Interface edits in a nanobody against a phosphohistidine phosphatase

The target was a phosphohistidine phosphatase from Pseudomonadota.

Target sequence: MKRLTLLRHAKSSWGQPGLADHDRPLNQRGQHDAPLMARRLVTHDVRPSLIVTSSAKRARQTAKLLAREIGYPIEFMHTEKSLYLADPTTILEVIETQEDAFSDIIICCHNPGITDLANQLSGLAIDNVPTCGMVIITTDTDHWSEIASSARSFIGFDYPKKTQ

Starting nanobody, numbered sequentially along the chain: DVQLVESGGGLVQPGGSLRLSCAASGFNPDDYIMSWFRQAPGKEREFIGAIAWSSGTTYYADSEKGRFTISRDNSKNTLYLQMNSLRPEDTAVYYCAARPAGDETRLRRALYWGQGTLVTVSS

Predicted structure:
């Protein structure tokens, strides 16, 4: 059995003229939301053996804040350039090529690709995964390469403003 | 070439302790994350925990609830797994594995594996 958490990066800053999009950092809201959502991961029994993030600064910062909160060492994270603004096909390819021994994986990247893939894998009709929102899915296959062709279960959709 | 050799497996009674070793050669472990996995009969390989060699920082799966401790001896290039309060459900082949640390993607998908060492927990 494998668990996949699709995480959209937290809210980013628009404040600096001349910064490339890739280099935009989290704003104060995003800095607060990432630890909050890390604590909610624990309530969903998510304990990642691998965290993979887009190379964008806002995604890396989201992943680092989350990792710190759950005690996941920063040096264990993978940065994957192809996840930057990736469409759902590309996100899925990254998932499918992961080492099968990592059975609990978090992917941190961007909309609309992350919302589209979440709907494809879960069978839901989520209109939008908000910033720092996450969709948790399990599959009964032993191979990441088979996730799209195997039985999957939707576990949860959670985000900072969700009423508890 | 990367070589990982596990040792220290064997038969142990419930409630007992066992220390596994993984001798590493053919690479500099400073740039690697070293991990322990196990595979019980009829089950998929399960992550136990990992250590970033250079910093000594460890991270564990929740399943063992503090019964297992990962350490390393830099002078011997050896990774250890100390297992305490062993139970019959801990019966498995135990594997060490290595992967490059950091942001480089070239080798991120591949783990180098040892051959495994069998641990049997039985009366």
């Amino acid at each position: 059995m494998k668990r996949l958490t699709l995480l959209r990066h937290a809210k980013s800053s628009w404040g600096q003229p001349g910064l490339a999009d890739h280099d935009r950092p989290l704003n104060q809201r995003g800095q607060h939301d990432a630890p909050l959502m890390a604590r909610r991961l624990v309530t969903h029994d998510v304990r990642p053996s691998l965290i993979v993030t887009s190379s964008a600064k806002r995604a890396r910062q989201t992943a680092k804040l989350l990792a710190r909160e759950i005690g996941y060492p920063i040096e264990f994270m993978h940065t994957e350039k192809s996840l930057y603004l990736a469409d759902p096909t590309t996100i899925l390819e990254v998932i499918e090529t992961q080492e099968d021994a990592f059975s609990d994986i978090i992917i941190c990247c961007h909309n609309p690709g992350i919302t589209d893939l979440a709907n494809q894998l879960s069978g839901l009709a989520i209109d939008n995964v908000p910033t720092c929102g996450m969709v948790i899915i399990t599959t009964d296959t032993d191979h990441w390469s088979e996730i799209a062709s195997s039985a999957r279960s939707f576990i949860g959709f959670d985000y900072p403003k969700k009423t508890q | 070439d990367v070589q990982l050799v596990e040792s220290g497996g064997g038969l142990v009674q419930p409630g007992g302790s066992l220390r596994l070793s993984c001798a590493a050669s053919g690479f500099n472990p400073d740039d690697y994350i070293m991990s322990w996995f196990r595979q019980a009969p009829g089950k998929e390989r399960e992550f136990i925990g990992a250590i970033a060699w250079s910093s000594g920082t460890t991270y564990y799966a929740d399943s063992e609830k503090g019964r297992f401790t990962i350490s390393r001896d830099n002078s011997k290039n050896t990774l250890y797994l100390q297992m305490n309060s062993l139970r019959p459900e801990d019966t498995a082949v135990y594997y060490c594995a290595a992967r490059p640390a950091g942001d480089e993607t070239r080798l991120r998908r591949a783990l180098y594996w040892g051959q495994g060492t069998l641990v049997t927990v039985s009366s």

All structures and outcomes here were computed, so each verdict reflects a predicted interface score and not a measured affinity.

The first candidate made the CDR2 edit Tyr59Ala in the template, the best design so far. Tyr59 had rested against target Arg47, Pro48, Gly71, Tyr72, Pro73 and Phe76, hydrogen bonding to Arg47 and the Pro48 backbone. Predicted affinity fell sharply, and the edit was discarded. No reliable binding pose emerged, probably because a methyl group could replace neither the ring's broad surface nor its hydroxyl.

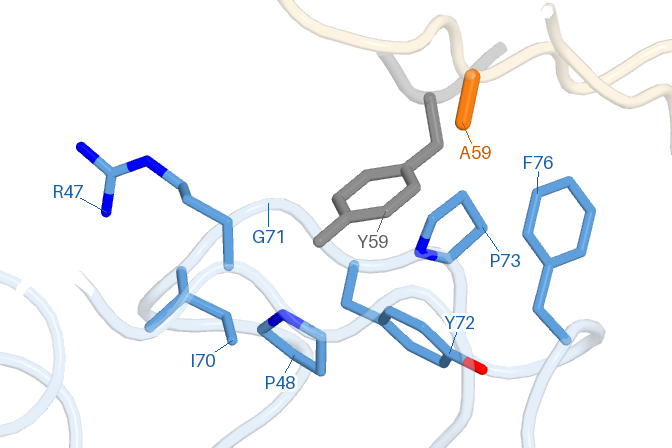
Tyr59Ala, with the old side chain gray, the new one orange, and target residues including Arg47, Pro73 and Phe76 blue. The close-ups each come from a single predicted structure, whose polar contacts are dashed; only those that persist from model to model count as bonds in the text.

The second candidate combined Ala52Tyr in CDR2 with Arg108Gln and Leu111Phe in CDR3. On the target, Ala52 had touched Glu75 and Phe76, Arg108 had met His78 and paired with Glu80, and Leu111 had contacted Glu99 and Phe102. The combination was disfavored by the calculation and dropped. Both new rings kept their predecessors' partners, whereas Gln108 had no lasting contact, and binder Ser55 and Tyr59 lost hydrogen bonds to target Glu75 and Arg47, respectively. These polar losses may have mattered, but no single edit could be blamed.

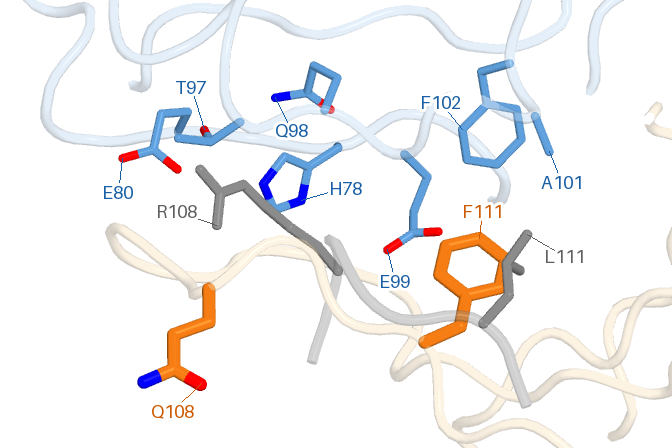
Leu111Phe and Arg108Gln near target His78, Glu80, Glu99 and Phe102.

Ala52Leu enlarged only the alanine beside target Glu75 and Phe76. This candidate was predicted to bind more tightly and became the template. Leu52 lay against Glu75, although binder Ser55 lost its hydrogen bond to that residue. Leucine may have covered the glutamate's aliphatic stem better, but the contacts did not clearly explain the gain.

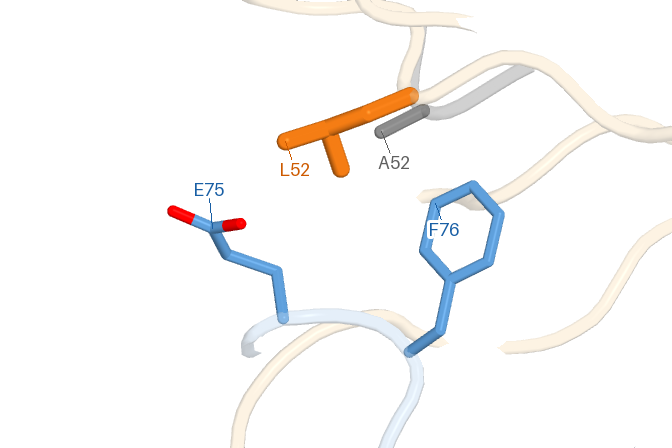
Ala52Leu beside target Glu75 and Phe76.

Tyr59Arg replaced the ring spanning target Arg47, Pro73 and Phe76 with a flexible, positively charged chain. Computed binding went down steeply, so tyrosine stayed. The nanobody could not be placed with confidence; lost ring packing and repulsion from Arg47 were both plausible causes.

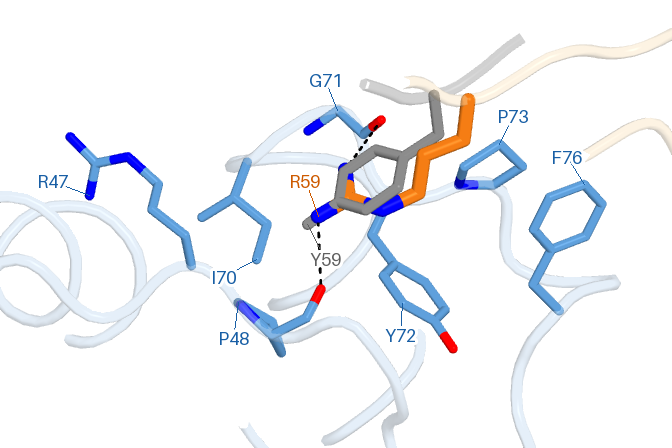
Tyr59Arg among target Arg47, Pro48, Tyr72, Pro73 and Phe76.

In CDR3, Arg108Ser shortened a residue that leaned on target His78 in the template. The candidate was far inferior by the score and was set aside. With no dependable pose to inspect, one could only infer that the position needed arginine's reach, its charge, or both.

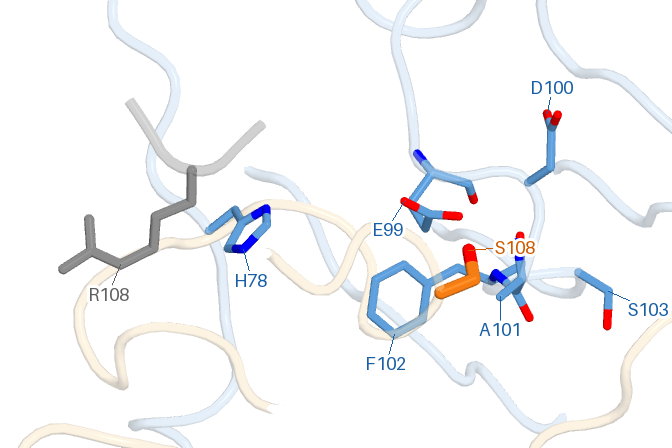
Arg108Ser laid onto the template's pose, near target His78, Glu99 and Phe102.

Ile33Phe put an aromatic ring in place of the CDR1 isoleucine that touched target Phe76. The calculation strongly disfavored it, and isoleucine was retained. No convincing complex was obtained. Although two phenylalanines can stack, this site may have suited a compact, branched side chain better than a bulky ring.

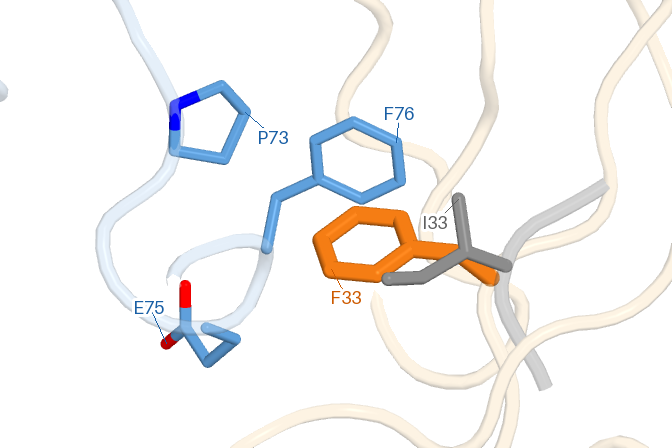
Ile33Phe beside target Pro73, Glu75 and Phe76.

The next candidate carried Thr58Val, Tyr59Met and Asp103Ser. Thr58 had grazed target Pro73, Tyr59 had bridged target Arg47 and Phe76, and Asp103 in CDR3 had made a backbone hydrogen bond with target Thr79. It was predicted to bind much more weakly and was rejected. In a shifted pose, Val58 had no steady partner, Met59 met target Phe76 and Phe102, and Ser103 brushed target Met77. Framework Glu44 also lost its bonds to target Met1 and Lys2. Given the earlier single edits, removing tyrosine was the likeliest cause, though it was not isolated here.

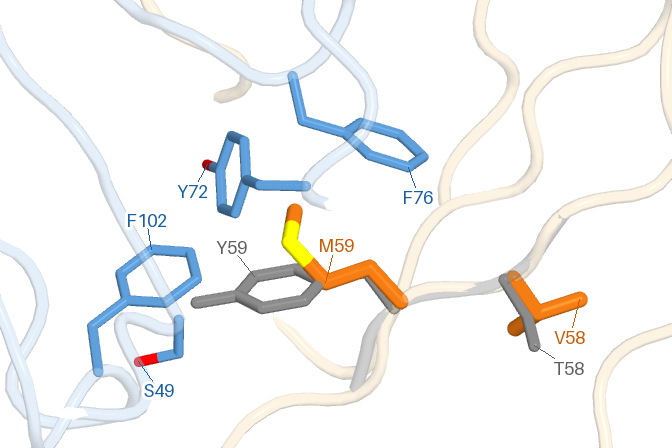
Tyr59Met and Thr58Val near target Ser49, Phe76 and Phe102, with the old binder laid onto the new pose.

Asp103Ser, Thr105Ser and Arg108Lys were then tried together in CDR3. Asp103 had bonded to target Thr79, Thr105 had lacked a stable contact, and Arg108 had rested on target His78. Predicted affinity rose, and all three entered the template. Ser103 formed a backbone-to-backbone hydrogen bond with Thr79, Ser105 hydrogen bonded to target Glu80, and Lys108 added a backbone hydrogen bond to its packing against His78. Small serines may have let the loop settle along this target strand while lysine preserved length and charge, but the credit belonged to the set.

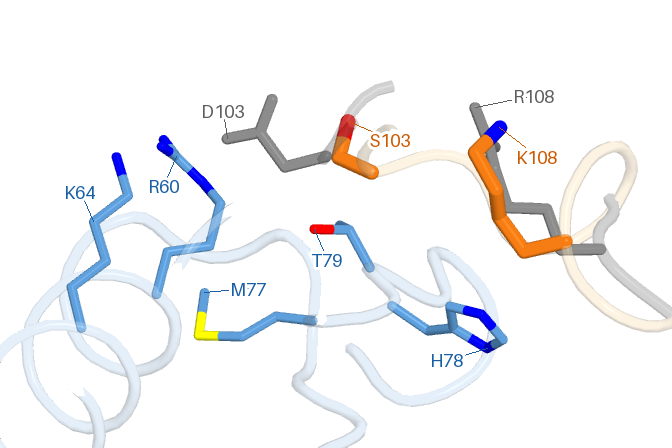
Asp103Ser and Arg108Lys near target Met77, His78 and Thr79.

Arg106Tyr changed a CDR3 residue with no persistent target partner. Computed binding was essentially unchanged, and the template kept arginine. Tyrosine found no partner either, which suggested a position outside the interface, although binder Lys108 lost its packing on target His78.

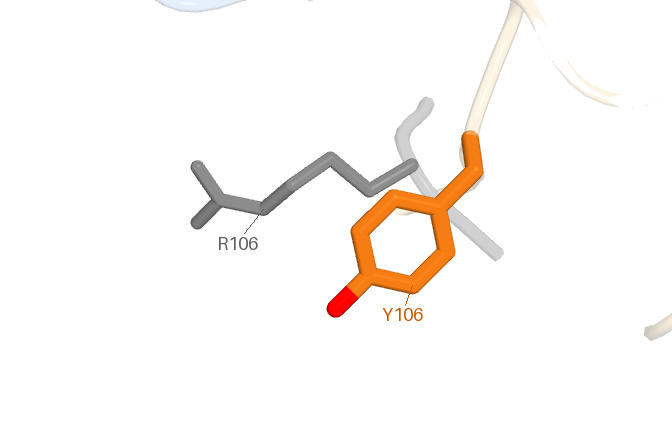
Arg106Tyr, with no target residue close enough to be drawn.

Tyr59Glu introduced an acid where the ring had hydrogen bonded to target Arg47 and covered target Pro73 and Phe76. Predicted affinity fell heavily, and the edit was not adopted. The pose was uncertain. Any attraction to Arg47 apparently could not repay the loss of packing on a largely nonpolar patch.

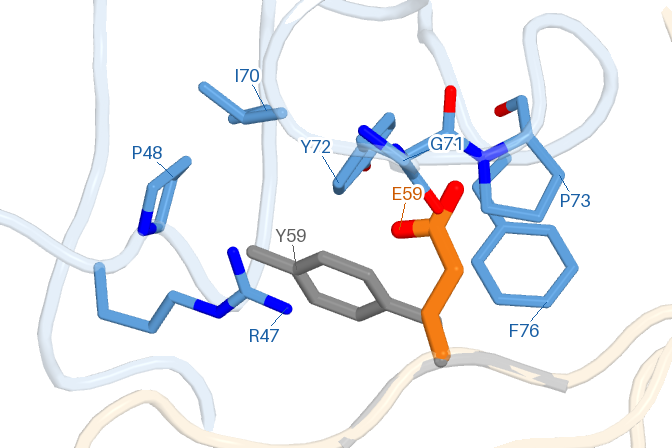
Tyr59Glu laid onto the template's pose, among target Arg47, Pro73 and Phe76.

Ser103Leu placed a hydrophobic side chain on the CDR3 residue whose backbone paired with that of target Thr79. The candidate was about level by the score, so serine remained. Leucine preserved the pairing and added contact with target Met77, suggesting that the main chain mattered more here than extra nonpolar surface.

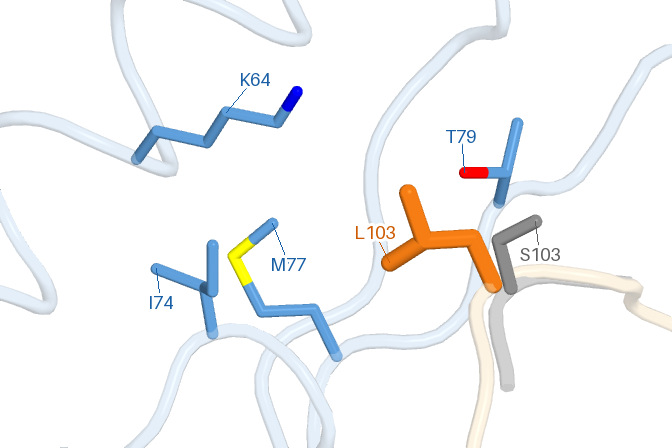
Ser103Leu near target Lys64, Ile74, Met77 and Thr79.

Another candidate joined Ser103Thr, Ser105Lys and Arg109His. Ser103 had paired with target Thr79, while Ser105 and Arg109 had held target Glu80 by a hydrogen bond and a salt bridge, respectively. It was strongly disfavored by the calculation and went no further. Thr103 only skimmed target Met77 and Thr79, Lys105 had no steady contact, and His109 touched target His78 as binder Lys108 ceased packing there. The loop had probably lost its fit along the strand, though the responsible edit was unclear.

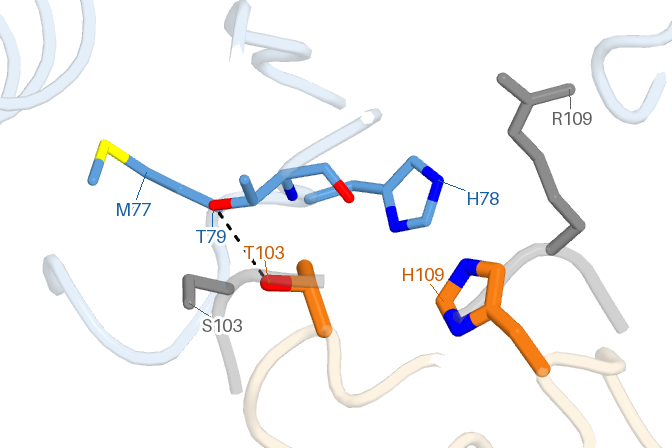
Arg109His and Ser103Thr near target Met77, His78 and Thr79, with the old binder laid onto the new pose.

Tyr59Leu substituted a purely hydrophobic residue for the tyrosine bonded to target Arg47 and Pro48. Computed binding went down markedly, leaving the template as it was. Leucine still touched target Tyr72, Pro73 and Phe76 but made neither hydrogen bond, and binder Tyr60, Gly102 and Ser103 lost backbone bonds to the target. Hydrophobicity alone therefore seemed insufficient to hold CDR2 and CDR3 in place.

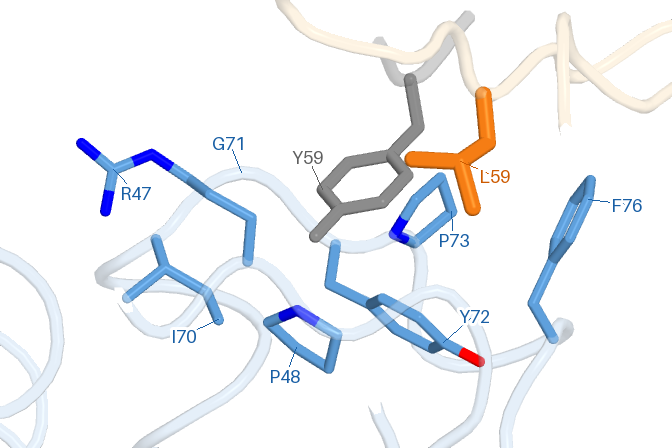
Tyr59Leu among target Arg47, Pro48, Tyr72, Pro73 and Phe76.

Arg109Pro exchanged the CDR3 arginine that formed a salt bridge with target Glu80 for a small, rigid ring. The calculation favored this candidate, which became the template. Pro109 nestled against target Leu50 and His78. Binder Ser103 gained hydrogen bonds to His78 and binder Leu107 a backbone bond with Glu80, while Lys108 in the same loop gave up its His78 packing. Proline restricts the backbone, so it may have stabilized a loop shape whose new contacts outweighed the salt bridge.

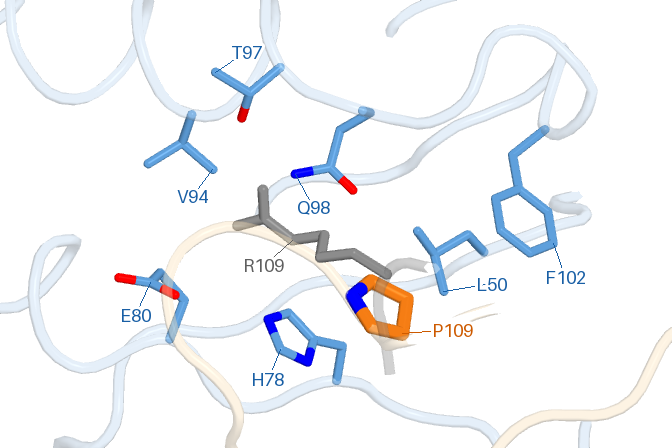
Arg109Pro near target Leu50, His78, Glu80 and Thr97.

Tyr59Arg was tested again on this template, where tyrosine still joined target Arg47 and Pro48 to the patch around target Pro73. It was predicted to bind far more weakly and was discarded. Once more no trustworthy pose appeared, implying that the revised CDR3 could not compensate for the missing tyrosine.

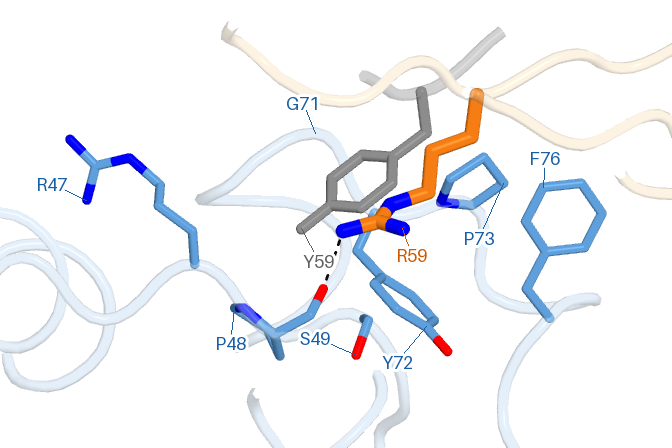
Tyr59Arg among target Arg47, Ser49, Pro73 and Phe76.

Ile33Phe, Lys108Asn and Pro109Gln came as a group. On the target, Ile33 had touched Phe76, Lys108 had by now formed a salt bridge with Glu99, and Pro109 had covered Leu50 and His78. The candidate proved greatly inferior by the score and was not kept. Phe33 still met Phe76, Asn108 lay against His78 without the salt bridge, and Gln109 made only glancing contacts. Binder Ala50 lost Phe76, and binder Ser103 its bonds to His78. Crowding at position 33 and a looser CDR3 could each have contributed.

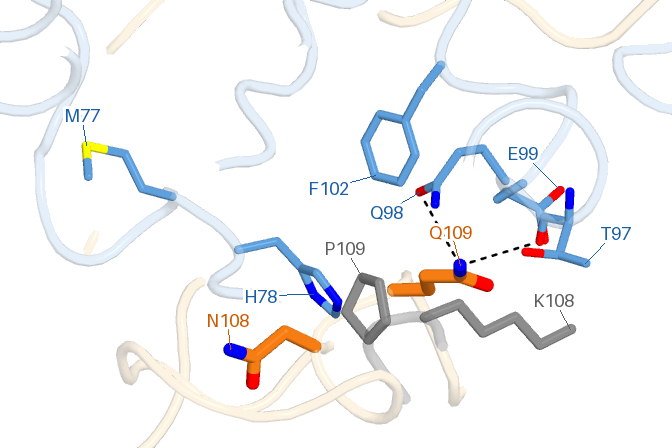
Lys108Asn and Pro109Gln near target His78, Thr97 and Glu99, with the old binder laid onto the new pose.

Tyr59Asn put a short amide in place of the ring that reached target Arg47, Pro48 and Phe76. Predicted affinity fell a long way, and tyrosine was retained. No well-defined pose resulted. Asparagine can hydrogen bond, but presumably lacked the necessary reach and packing surface.

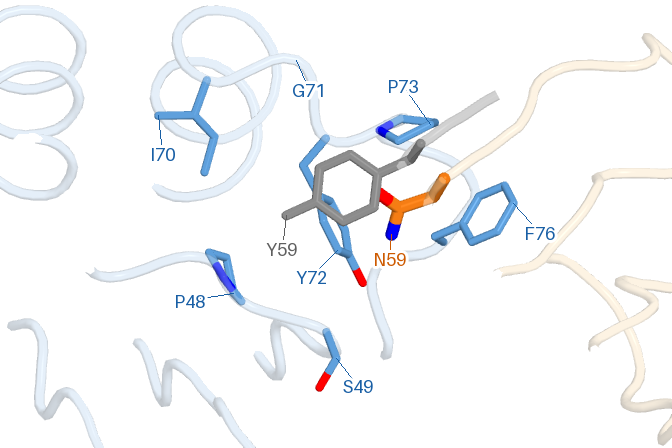
Tyr59Asn among target Pro48, Tyr72, Pro73 and Phe76.

The best design overall carried Ala52Leu, Asp103Ser, Thr105Ser, Arg108Lys and Arg109Pro. It was far superior to the starting nanobody by the score, and its interface was predicted with confidence.

Final sequence: DVQLVESGGGLVQPGGSLRLSCAASGFNPDDYIMSWFRQAPGKEREFIGAILWSSGTTYYADSEKGRFTISRDNSKNTLYLQMNSLRPEDTAVYYCAARPAGSESRLKPALYWGQGTLVTVSS

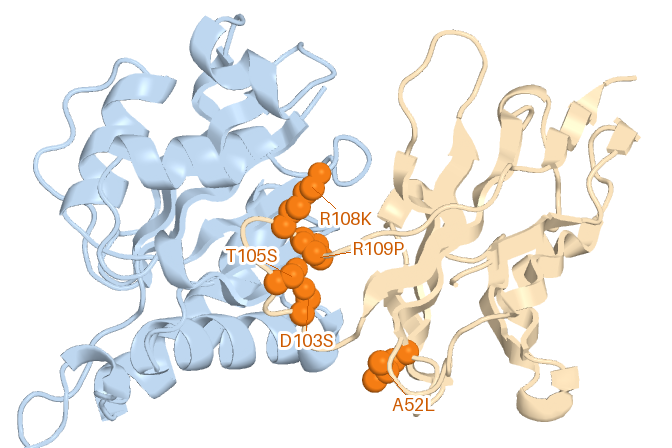
The final complex, with the target pale blue, the binder pale orange and the side chains that differ from the start as orange spheres.

The predictions most consistently favored tyrosine at binder position 59, where it combined packing around target Pro73 and Phe76 with hydrogen bonds to target Arg47 and Pro48. Nearby, they favored branched aliphatic residues: isoleucine at 33 against target Phe76, and leucine at 52 against target Glu75 and Phe76. Framework Phe37 and Trp113 covered target Ala101, while framework Glu44 and Asp62 paired with target Lys2 and Arg47, respectively, although no edit tested these contacts.

In CDR3, the predictions favored a loop hydrogen bonded along target His78 to Glu80, with proline at 109 against target Leu50 and His78 and, apparently, a long basic residue at 108. Serines at 103 and 105 were favored as part of a set with Lys108, while leucine at 103 and tyrosine at 106 were merely tolerated. The calculations argued against replacing Tyr59 with a small, aliphatic, amide or charged residue, enlarging Ile33 to phenylalanine, shortening position 108 to serine, and combining edits that broke the loop's hydrogen bonds to the target strand.